# An antibody Fv against a DUF4286 family protein

How does an antibody grip a surface that mixes long charged side chains, glycine-rich loops and exposed backbone? Polar groups there need partners to make up for the water they lose, while nonpolar patches need a close fit. This is the problem posed by a site on a DUF4286 family protein from a Betaproteobacteria bacterium. All structures and effects on binding described here are computed, not measured.

Target sequence: MKEPKFFLVVRFWIAPGGAQQVMKWLEGGHIQEVMRQPGFISVRRLKLPEEDATGGWSAHCMLYGIESRAHYEQYLANQQLHAKFSKEREPFATKLRIERFAGEVDFSL

Starting Fv: VH: QVQLQQSDAELVKPGASVKISCKASGYTFTNVYIHWVKQKPEQGLEWIGYINLEDGLTKYNEKFKGKATLTADKSSSTAYMQLNSLTSEDSAVYFCKMVFKEYWGQGTTLTVSS VL: DIVMTQSQKFMSTSLGNRVSVTCKASQNIDVSLAWFQQKPGQSPKTLIYSASSRHSGVPDRFTGSGSGTDFTLTINNVQSEDLAEYFCQQWEDTSLTFGGGTKLEIK

The predicted pose of the binder on its target:
């Protein structure tokens, strides 16, 4: 079983009343499609504490384990995939906010 | 904190075009949507459309298709709205805004005068 | 489109009174509603988002309530600086729509 050397972290917030719609989209195909991309080997979703300034938006985080930085860069370069995802997110334009960052693993036990 | 800084007021002749800018800063989101809103005295607020700063994806109010064209420059975090074939009915204050935490730009006054 | 209706275009009140501005949506928008204050010659200022959450720096005399289709902005202890127009906006749909506005006069 391969250990991820790189992680994509996706922080996201869902508006009050929007969680079922967004989670249905995420779990009903989107996460699976991301995990089919070359080098994606694990996924975890965290529920995070809400921030005071979000007005009751729920906070979450996806942790995608990726085999290497090169695979992550290949994922970023896939313009057709990201255009498809952007179009799929359009019904959620007012209910979903996303931050992304990524990093190489520099310590493991 | 989020700031939306719009370009200065414009005075233009009928039939011309104008391009209004909205520079966004102070956010960390990647899926930033900039909405455009028209306000005339006594006619309230009208939604024109939005643009996704990440990839330029747009949606328009049908009323403004052909009148407004939305573009973006991702590297400068700036949205643009071009208004074409201007008439006196286009004289208004135009705002950009975000929905998340409900931020508004300061507005750009457009005056179309012969 | 989701139609937002503010049935009162004008309201008059006195300093220190309580006033309620109403907003009705043509369909269920849950809590996807914001309230804005606009003073003459200024851009809108956000008062309330998500129907009841006060924006940073907004005095606690402004409160928002409601869900679904019927929403209320309540201004307690009205002050002279509250002379403004108040309007609601829904964001349940990605095509934003706004109430027609309610102008508050202080007599």
């Amino acid at each position: 079983m391969k250990e991820p050397k790189f992680f994509l972290v996706v922080r996201f917030w869902i508006a009050p009343g929007g969680a079922q719609q967004v989670m249905k989209w995420l779990e009903g195909g989107h996460i699976q499609e991301v995990m089919r991309q070359p080098g994606f080997i694990s996924v975890r979703r965290l529920k995070l504490p809400e921030e005071d300034a979000t007005g009751g938006w729920s906070a979450h985080c996806m942790l995608y384990g990726i085999e290497s930085r090169a695979h992550y860069e290949q994922y970023l370069a896939n313009q057709q995939l990201h255009a498809k995802f952007s179009k799929e997110r359009e019904p959620f334009a007012t209910k979903l906010r996303i931050e992304r960052f990524a990093g190489e693993v520099d310590f493991s036990l | 904190q989020v700031q939306l800084q719009q370009s200065d007021a414009e005075l233009v002749k009928p039939g011309a075009s104008v391009k209004i800018s909205c520079k966004a800063s102070g956010y960390t989101f990647t899926n930033v949507y900039i909405h455009w809103v028209k306000q005339k005295p006594e006619q309230g607020l009208e939604w024109i459309g939005y643009i996704n700063l990440e990839d330029g994806l747009t949606k328009y109010n049908e009323k403004f298709k052909g009148k407004a064209t939305l573009t973006a420059d991702k590297s400068s975090s700036t949205a643009y709205m071009q208004l074409n074939s201007l008439t006196s009915e286009d004289s208004a204050v135009y705002f950009c805004k975000m929905v998340f935490k409900e931020y508004w730009g300061q507005g750009t006054t457009l005056t179309v005068s012969s | 489109d989701i139609v937002m209706t503010q049935s009162q275009k004008f309201m008059s009140t006195s300093l220190g009174n309580r006033v309620s501005v109403t907003c009705k949506a043509s369909q269920n928008i849950d809590v996807s509603l914001a309230w804005f204050q606009q003073k003459p010659g200024q851009s809108p200022k956000t008062l309330i988002y998500s129907a009841s959450s006060r924006h940073s720096g907004v005095p606690d005399r402004f409160t928002g309530s409601g869900s679904g289709t019927d929403f209320t902005l309540t201004i307690n202890n009205v002050q002279s600086e509250d002379l403004a127009e108040y309007f609601c906006q829904q964001w349940e749909d990605t095509s934003l729509t706004f109430g027609g506005g309610t102008k508050l006069e202080i007599k």

Numbering is sequential along each chain. Each variant is built on the current lead, initially the starting Fv, and its replacements are kept only if it outperforms that lead.

## CDR-H1, CDR-H2 and CDR-L3

What does heavy-chain T28R do, where threonine packs against and hydrogen-bonds to the target's Glu99? Predicted binding is essentially unchanged, so the starting design stays. Arginine keeps the packing and forms a salt bridge with Glu99, which may be worth little more than the hydrogen bond it replaces.

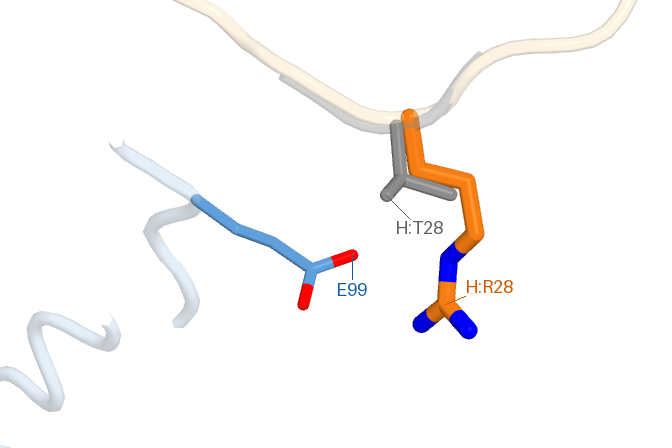
Heavy-chain T28R beside target Glu99, with the old side chain gray, the new one orange and the target blue. Each close-up shows one of several predicted models, with close polar atoms joined by dashes; the description keeps to bonds found in a majority of the models.

How do light-chain W91D and T94N fare? The tryptophan lies against the target's Ala15, Trp57 and Thr94, and the threonine against its Pro91 and Ala93. The result is a predicted loss. Asparagine adds hydrogen bonds to the target backbone, but aspartate gives up Ala15 and Trp57. Placing a charge in this largely nonpolar spot may cost more than those bonds return.

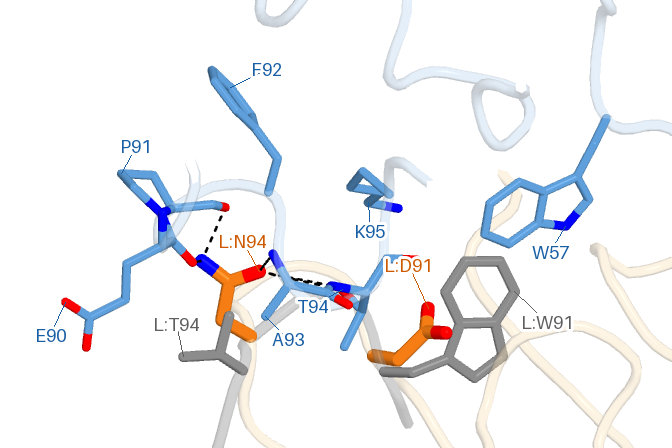
Light-chain W91D and T94N near target Trp57, Pro91, Ala93 and Thr94.

What about heavy-chain T58A with light-chain D93Y, at positions that only graze the target's Glu90 and Thr94, respectively? The variant is predicted to bind far worse, and no reliable pose emerges. Such faint contacts do not explain the drop; either residue might help shape its loop.

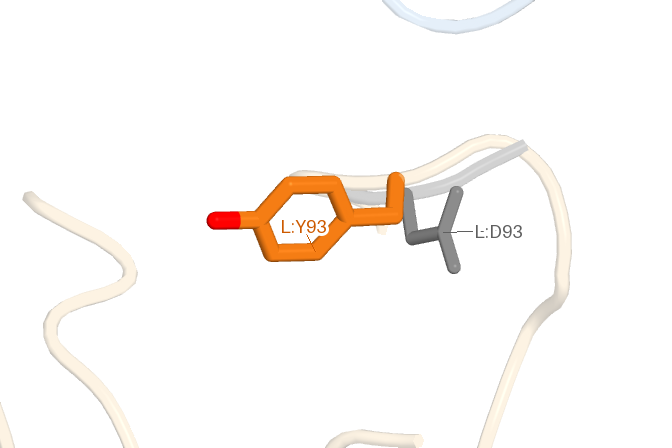
Light-chain D93Y, with no target residue close enough to be drawn.

## Around the target's loops

What follows from light-chain S32M and W91F? The serine hardly reaches the target's Lys95, while the tryptophan meets its Ala15, Trp57 and Thr94. This pair outperforms in silico and becomes the current lead. Methionine packs against Gly17 and Lys95, and phenylalanine retains only the packing and backbone hydrogen bond with Thr94. Light-chain Glu92 also gains a backbone hydrogen bond to Lys95. Methionine plausibly fills empty space, though the two replacements share the credit.

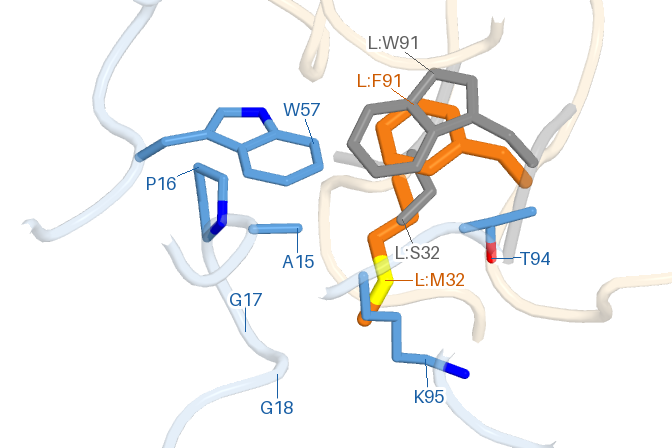
Light-chain S32M and W91F near target Gly17, Trp57, Thr94 and Lys95.

How does heavy-chain F100Y combine with light-chain M32S? Phenylalanine rests on the target's Trp57 and Arg97, and methionine on its Gly17 and Lys95. Predicted binding stays about level, and the lead is retained. Tyrosine keeps the ring's partners, while serine loses most of methionine's contact. A new salt bridge from heavy-chain Lys59 to the target's Glu90 may compensate.

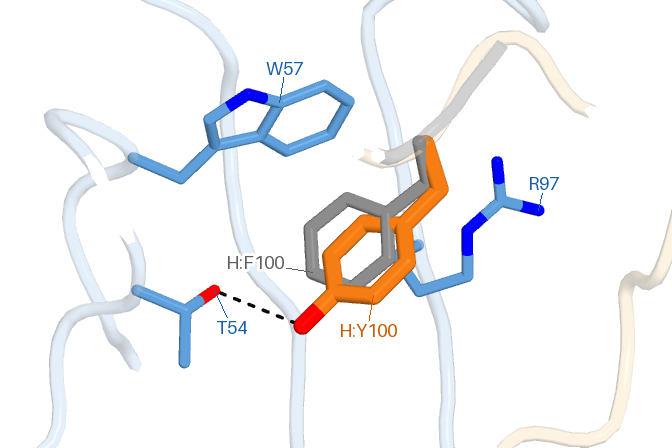
Heavy-chain F100Y beside target Thr54, Trp57 and Arg97.

What happens with light-chain Y49E, a framework position where tyrosine covers the target's Thr54 and Gly55? Predicted binding is improved, making this the current lead. Glutamate touches only Gly55 and forms no salt bridge, so its contacts do not explain the gain. Across the interface, heavy-chain Thr30 now packs on the target's Ile98 and Arg100, suggesting that the Fv settles slightly differently.

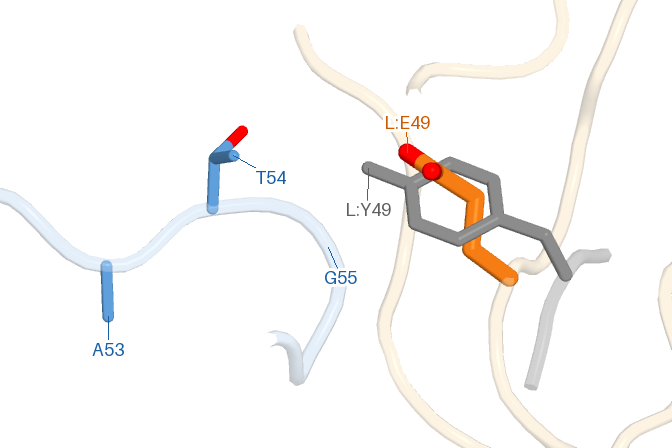
Light-chain Y49E beside target Ala53, Thr54 and Gly55.

And light-chain M32S alone, removing the side chain that lies against the target's Gly17 and Lys95? It is expected to reduce affinity. Serine hydrogen-bonds to Lys95, but the packing disappears, as does light-chain Glu92's backbone bond to that lysine. Methionine's reach seems useful, and the earlier combination may have masked its loss.

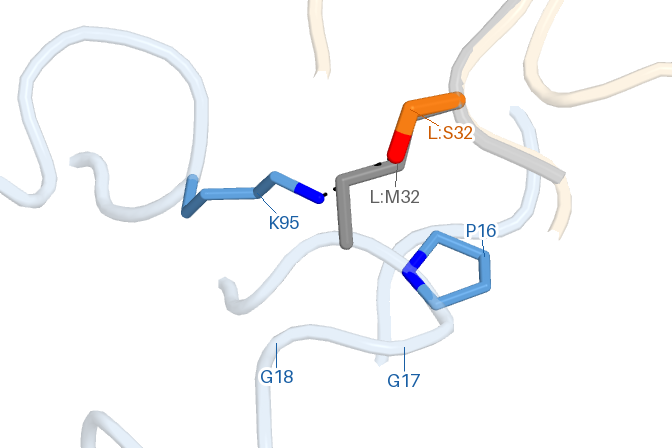
Light-chain M32S near target Pro16, Gly17 and Lys95.

What is the effect of heavy-chain D55Q with light-chain F91V? Aspartate hydrogen-bonds to the target's Ser86, and phenylalanine packs and makes a backbone bond with its Thr94. The variant underperforms in silico. Glutamine touches Ala83 and Ser86 without the hydrogen bond, while valine keeps the same Thr94 contacts. The missing bond or the smaller nonpolar side chain could be responsible.

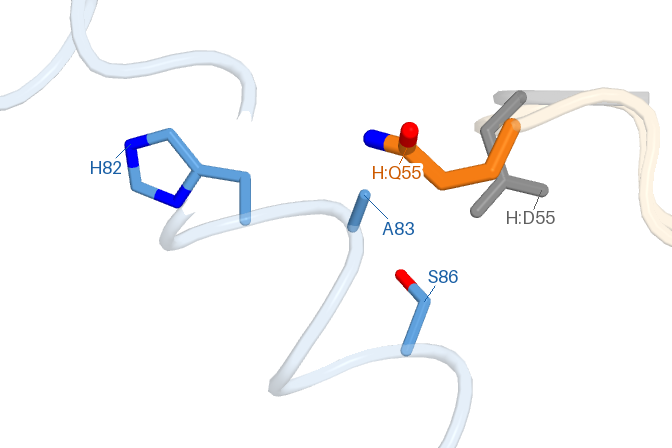
Heavy-chain D55Q beside target His82, Ala83 and Ser86.

How do heavy-chain D55N and light-chain E49D compare with the lead, whose residues bond to the target's Ser86 and touch its Gly55, respectively? Predicted binding is reduced. Both contacts survive, leaving no obvious cause. Charge at heavy-chain 55 or length at light-chain 49 may matter.

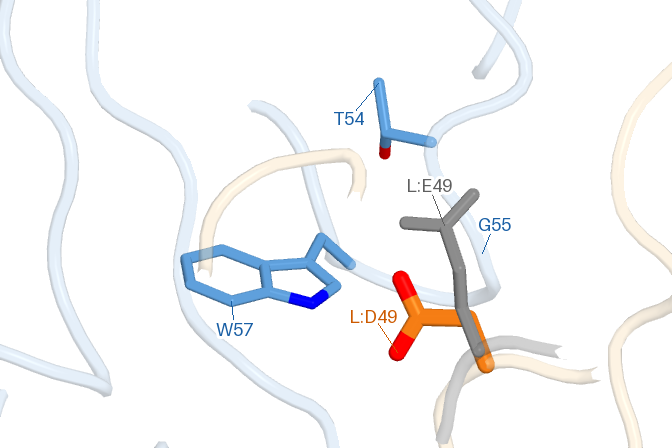
Light-chain E49D near target Thr54, Gly55 and Trp57.

## The heavy chain along the strand and helix

What comes of heavy-chain T28R with T30I? In the lead, Thr28 only brushes the target's Arg97 and Glu99, while Thr30 makes a backbone bond to its Arg97 and packs on Ile98 and Arg100. The pair brings a predicted gain and becomes the current lead. Arginine lies against Glu99 without a salt bridge. Isoleucine keeps threonine's packing and pairs backbone to backbone with Ile98, and heavy-chain Asn31 bonds to the target's Leu96 backbone. A greasier, strand-favoring residue plausibly suits this spot. T28R alone was neutral earlier, which points toward isoleucine without isolating it.

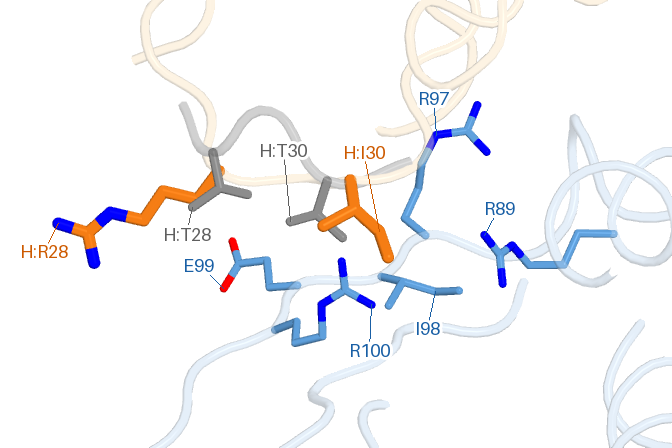
Heavy-chain T28R and T30I along target Arg97, Ile98, Glu99 and Arg100.

What does heavy-chain Y33D do, where the ring packs on the target's Ala93 and Arg97? There is a large predicted loss, with no dependable pose. Aspartate probably cannot fill the ring's space, and its charge may clash with the target's nearby Glu90.

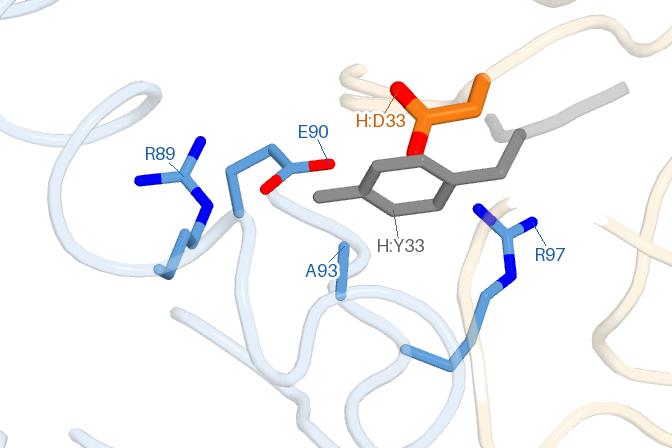
Heavy-chain Y33D near target Arg89, Glu90, Ala93 and Arg97.

How does heavy-chain F100Y fare alongside light-chain E49Y? Phenylalanine now contacts the target's Trp13, Thr54, Trp57 and Arg97, and glutamate its Gly55. The variant is predicted to bind worse. Heavy-chain Tyr100 keeps only Trp57 and Arg97; light-chain Tyr49 adds Trp57, but light-chain Glu92 loses its salt bridge to Lys95. Since F100Y was tolerated in another pairing, undoing Y49E is a plausible cause.

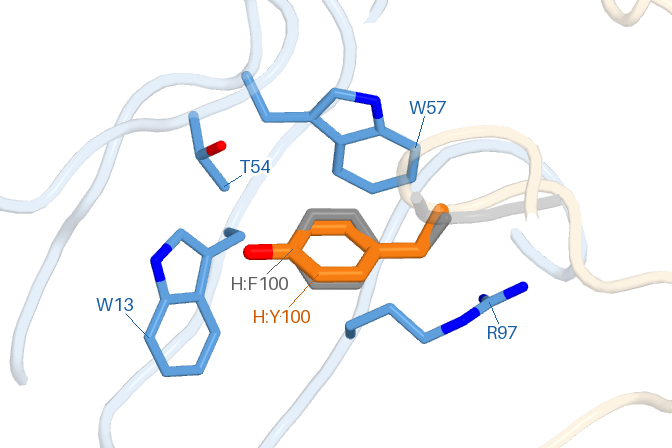
Heavy-chain F100Y near target Trp13, Thr54, Trp57 and Arg97.

What about heavy-chain E54Y and D55N? Both acids hydrogen-bond to the target's Ser86, and Glu54 also forms a salt bridge with its Arg89. The outcome is a predicted loss. Asparagine keeps its bond, but tyrosine merely packs on Ser86. Removing both negative charges probably suits this arginine-bearing helix poorly.

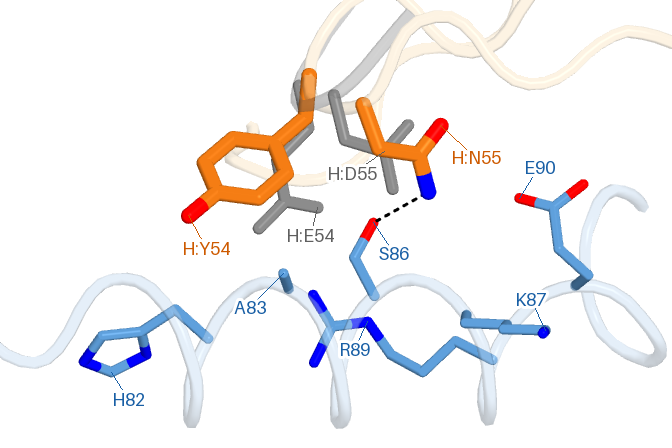
Heavy-chain E54Y and D55N beside target Ser86, Lys87 and Arg89.

## CDR-L2 and the contacts around Ala93

How do light-chain S53Q and L96P perform? Serine touches the target's Gly55 and bonds to its Gly56 backbone, while leucine scarcely meets its Thr94. They underperform in silico. Glutamine packs on both glycines but loses the hydrogen bond, and proline remains marginal. A short hydroxyl side chain may fit this loop better, though proline could also distort CDR-L3.

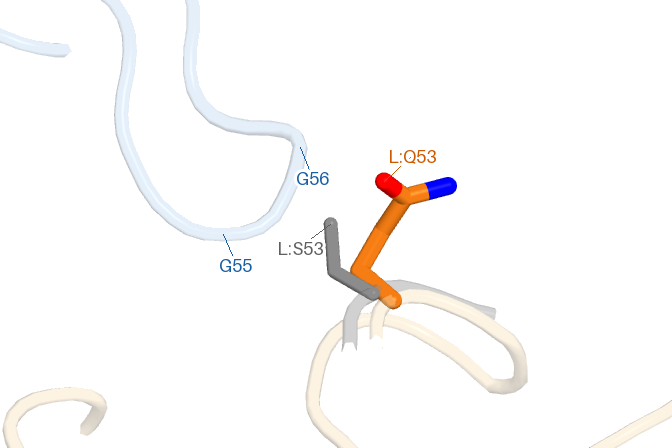
Light-chain S53Q beside target Gly55 and Gly56.

What happens when heavy-chain Y33F and Y50F remove two hydroxyls? Both rings rest on the target's Ala93; Tyr33 also meets Arg97, and Tyr50 packs against and hydrogen-bonds to Glu90. Predicted binding is sharply reduced. The phenylalanines keep only Ala93. Leaving Glu90 without its tyrosine partner is a likely cost, although neither hydroxyl is tested alone.

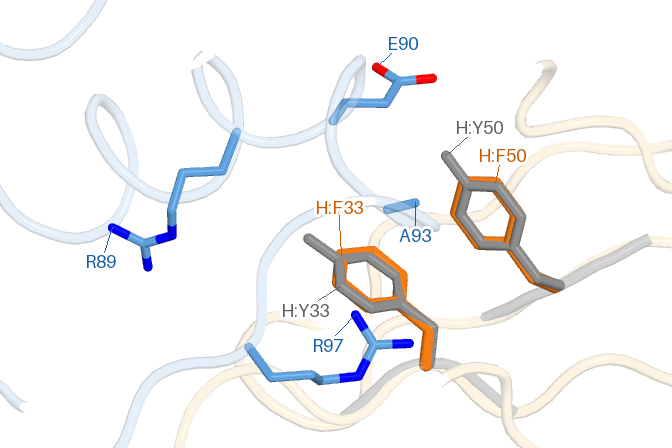
Heavy-chain Y33F and Y50F near target Glu90, Ala93 and Arg97.

What results from light-chain M32L with S50D? Methionine spans the target's Gly17 and Lys95, and serine touches its Pro16 and bonds to the Gly55 backbone. The pair is expected to reduce affinity greatly. Leucine reaches only Lys95, aspartate bonds to Trp57 instead of Gly55, and several heavy-chain contacts vanish. Shorter reach, or a new charge beside light-chain Glu49, may unsettle the fit.

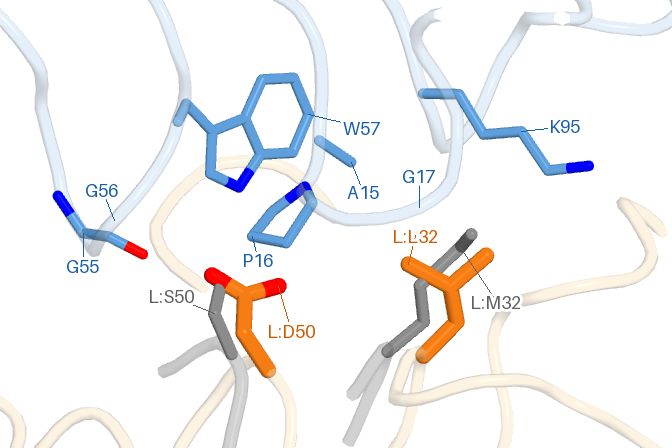
Light-chain M32L and S50D near target Pro16, Gly17, Gly55, Trp57 and Lys95.

And heavy-chain Y50D with light-chain T94F? The tyrosine engages the target's Glu90 and Ala93, and the threonine its Ala93 and Thr94. This variant is predicted to bind much worse. Phenylalanine keeps threonine's partners, but aspartate makes no lasting contact, and heavy-chain Asn31 loses its bonds to the target strand. Repulsion from Glu90 or crowding by the new ring could shift the pose.

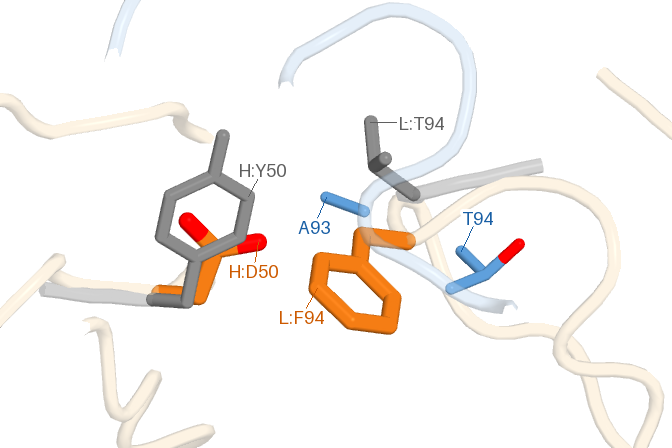
Heavy-chain Y50D and light-chain T94F with target Ala93 and Thr94, the old binder laid onto the new pose.

## CDR-H1 at the strand edge

What does heavy-chain R28P do, where arginine packs on the target's Glu99? It causes a large predicted loss. Proline's backbone bonds to Arg97, but heavy-chain Ile30 stops packing on Ile98 and heavy-chain Asn31 loses its bond to Leu96. With threonine and arginine both tolerated here, proline's rigid backbone probably misaligns the loop.

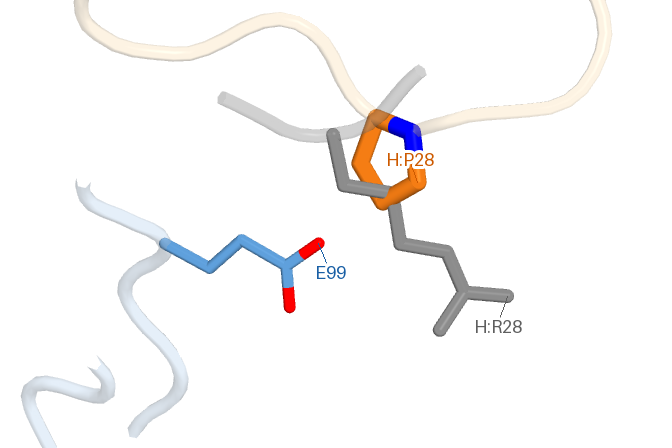
Heavy-chain R28P beside target Glu99.

## What this target wants

The best design carries heavy-chain T28R and T30I with light-chain S32M, Y49E and W91F. It is predicted to bind far better than the starting Fv, with a confidently modelled interface.

Final Fv: VH: QVQLQQSDAELVKPGASVKISCKASGYRFINVYIHWVKQKPEQGLEWIGYINLEDGLTKYNEKFKGKATLTADKSSSTAYMQLNSLTSEDSAVYFCKMVFKEYWGQGTTLTVSS VL: DIVMTQSQKFMSTSLGNRVSVTCKASQNIDVMLAWFQQKPGQSPKTLIESASSRHSGVPDRFTGSGSGTDFTLTINNVQSEDLAEYFCQQFEDTSLTFGGGTKLEIK

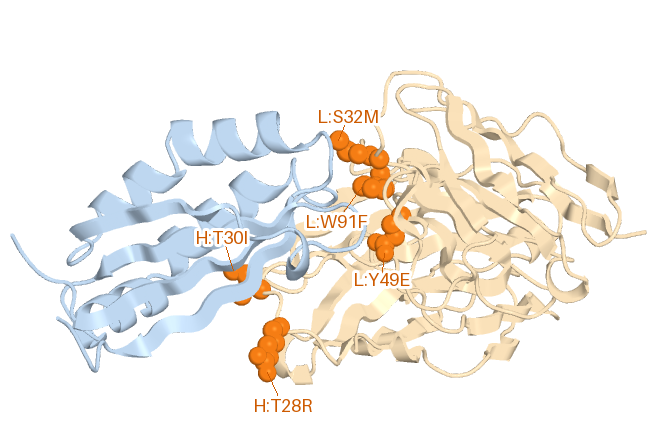
The final complex, with the target pale blue, the binder pale orange and side chains that differ from the start as orange spheres.

Along the target's strand from Leu96 to Arg100, the predictions favor a heavy-chain loop that bonds to the backbone, with nonpolar Ile30, polar Asn31 and no proline at 28. They favor heavy-chain tyrosines at 33 and 50 around the target's Ala93 and Glu90, and acids at 54 and 55 facing its Ser86 and Arg89. An aromatic ring at heavy-chain 100 covers the target's Trp57 and Arg97.

In the light chain, they favor long, flexible Met32 between the target's Gly17 and Lys95, Phe91 against its Thr94, and Glu92 paired with its Lys95. Beside the target's Gly55 and Gly56, they favor Glu49 and small hydrogen-bonding serines at 50 and 53.

The predictions argue against swapping interface rings for aspartate, removing both tyrosine hydroxyls, or assuming that a residue with little contact is free to change. Many of these preferences come from paired replacements, so they are firmer for the combinations than for any single position.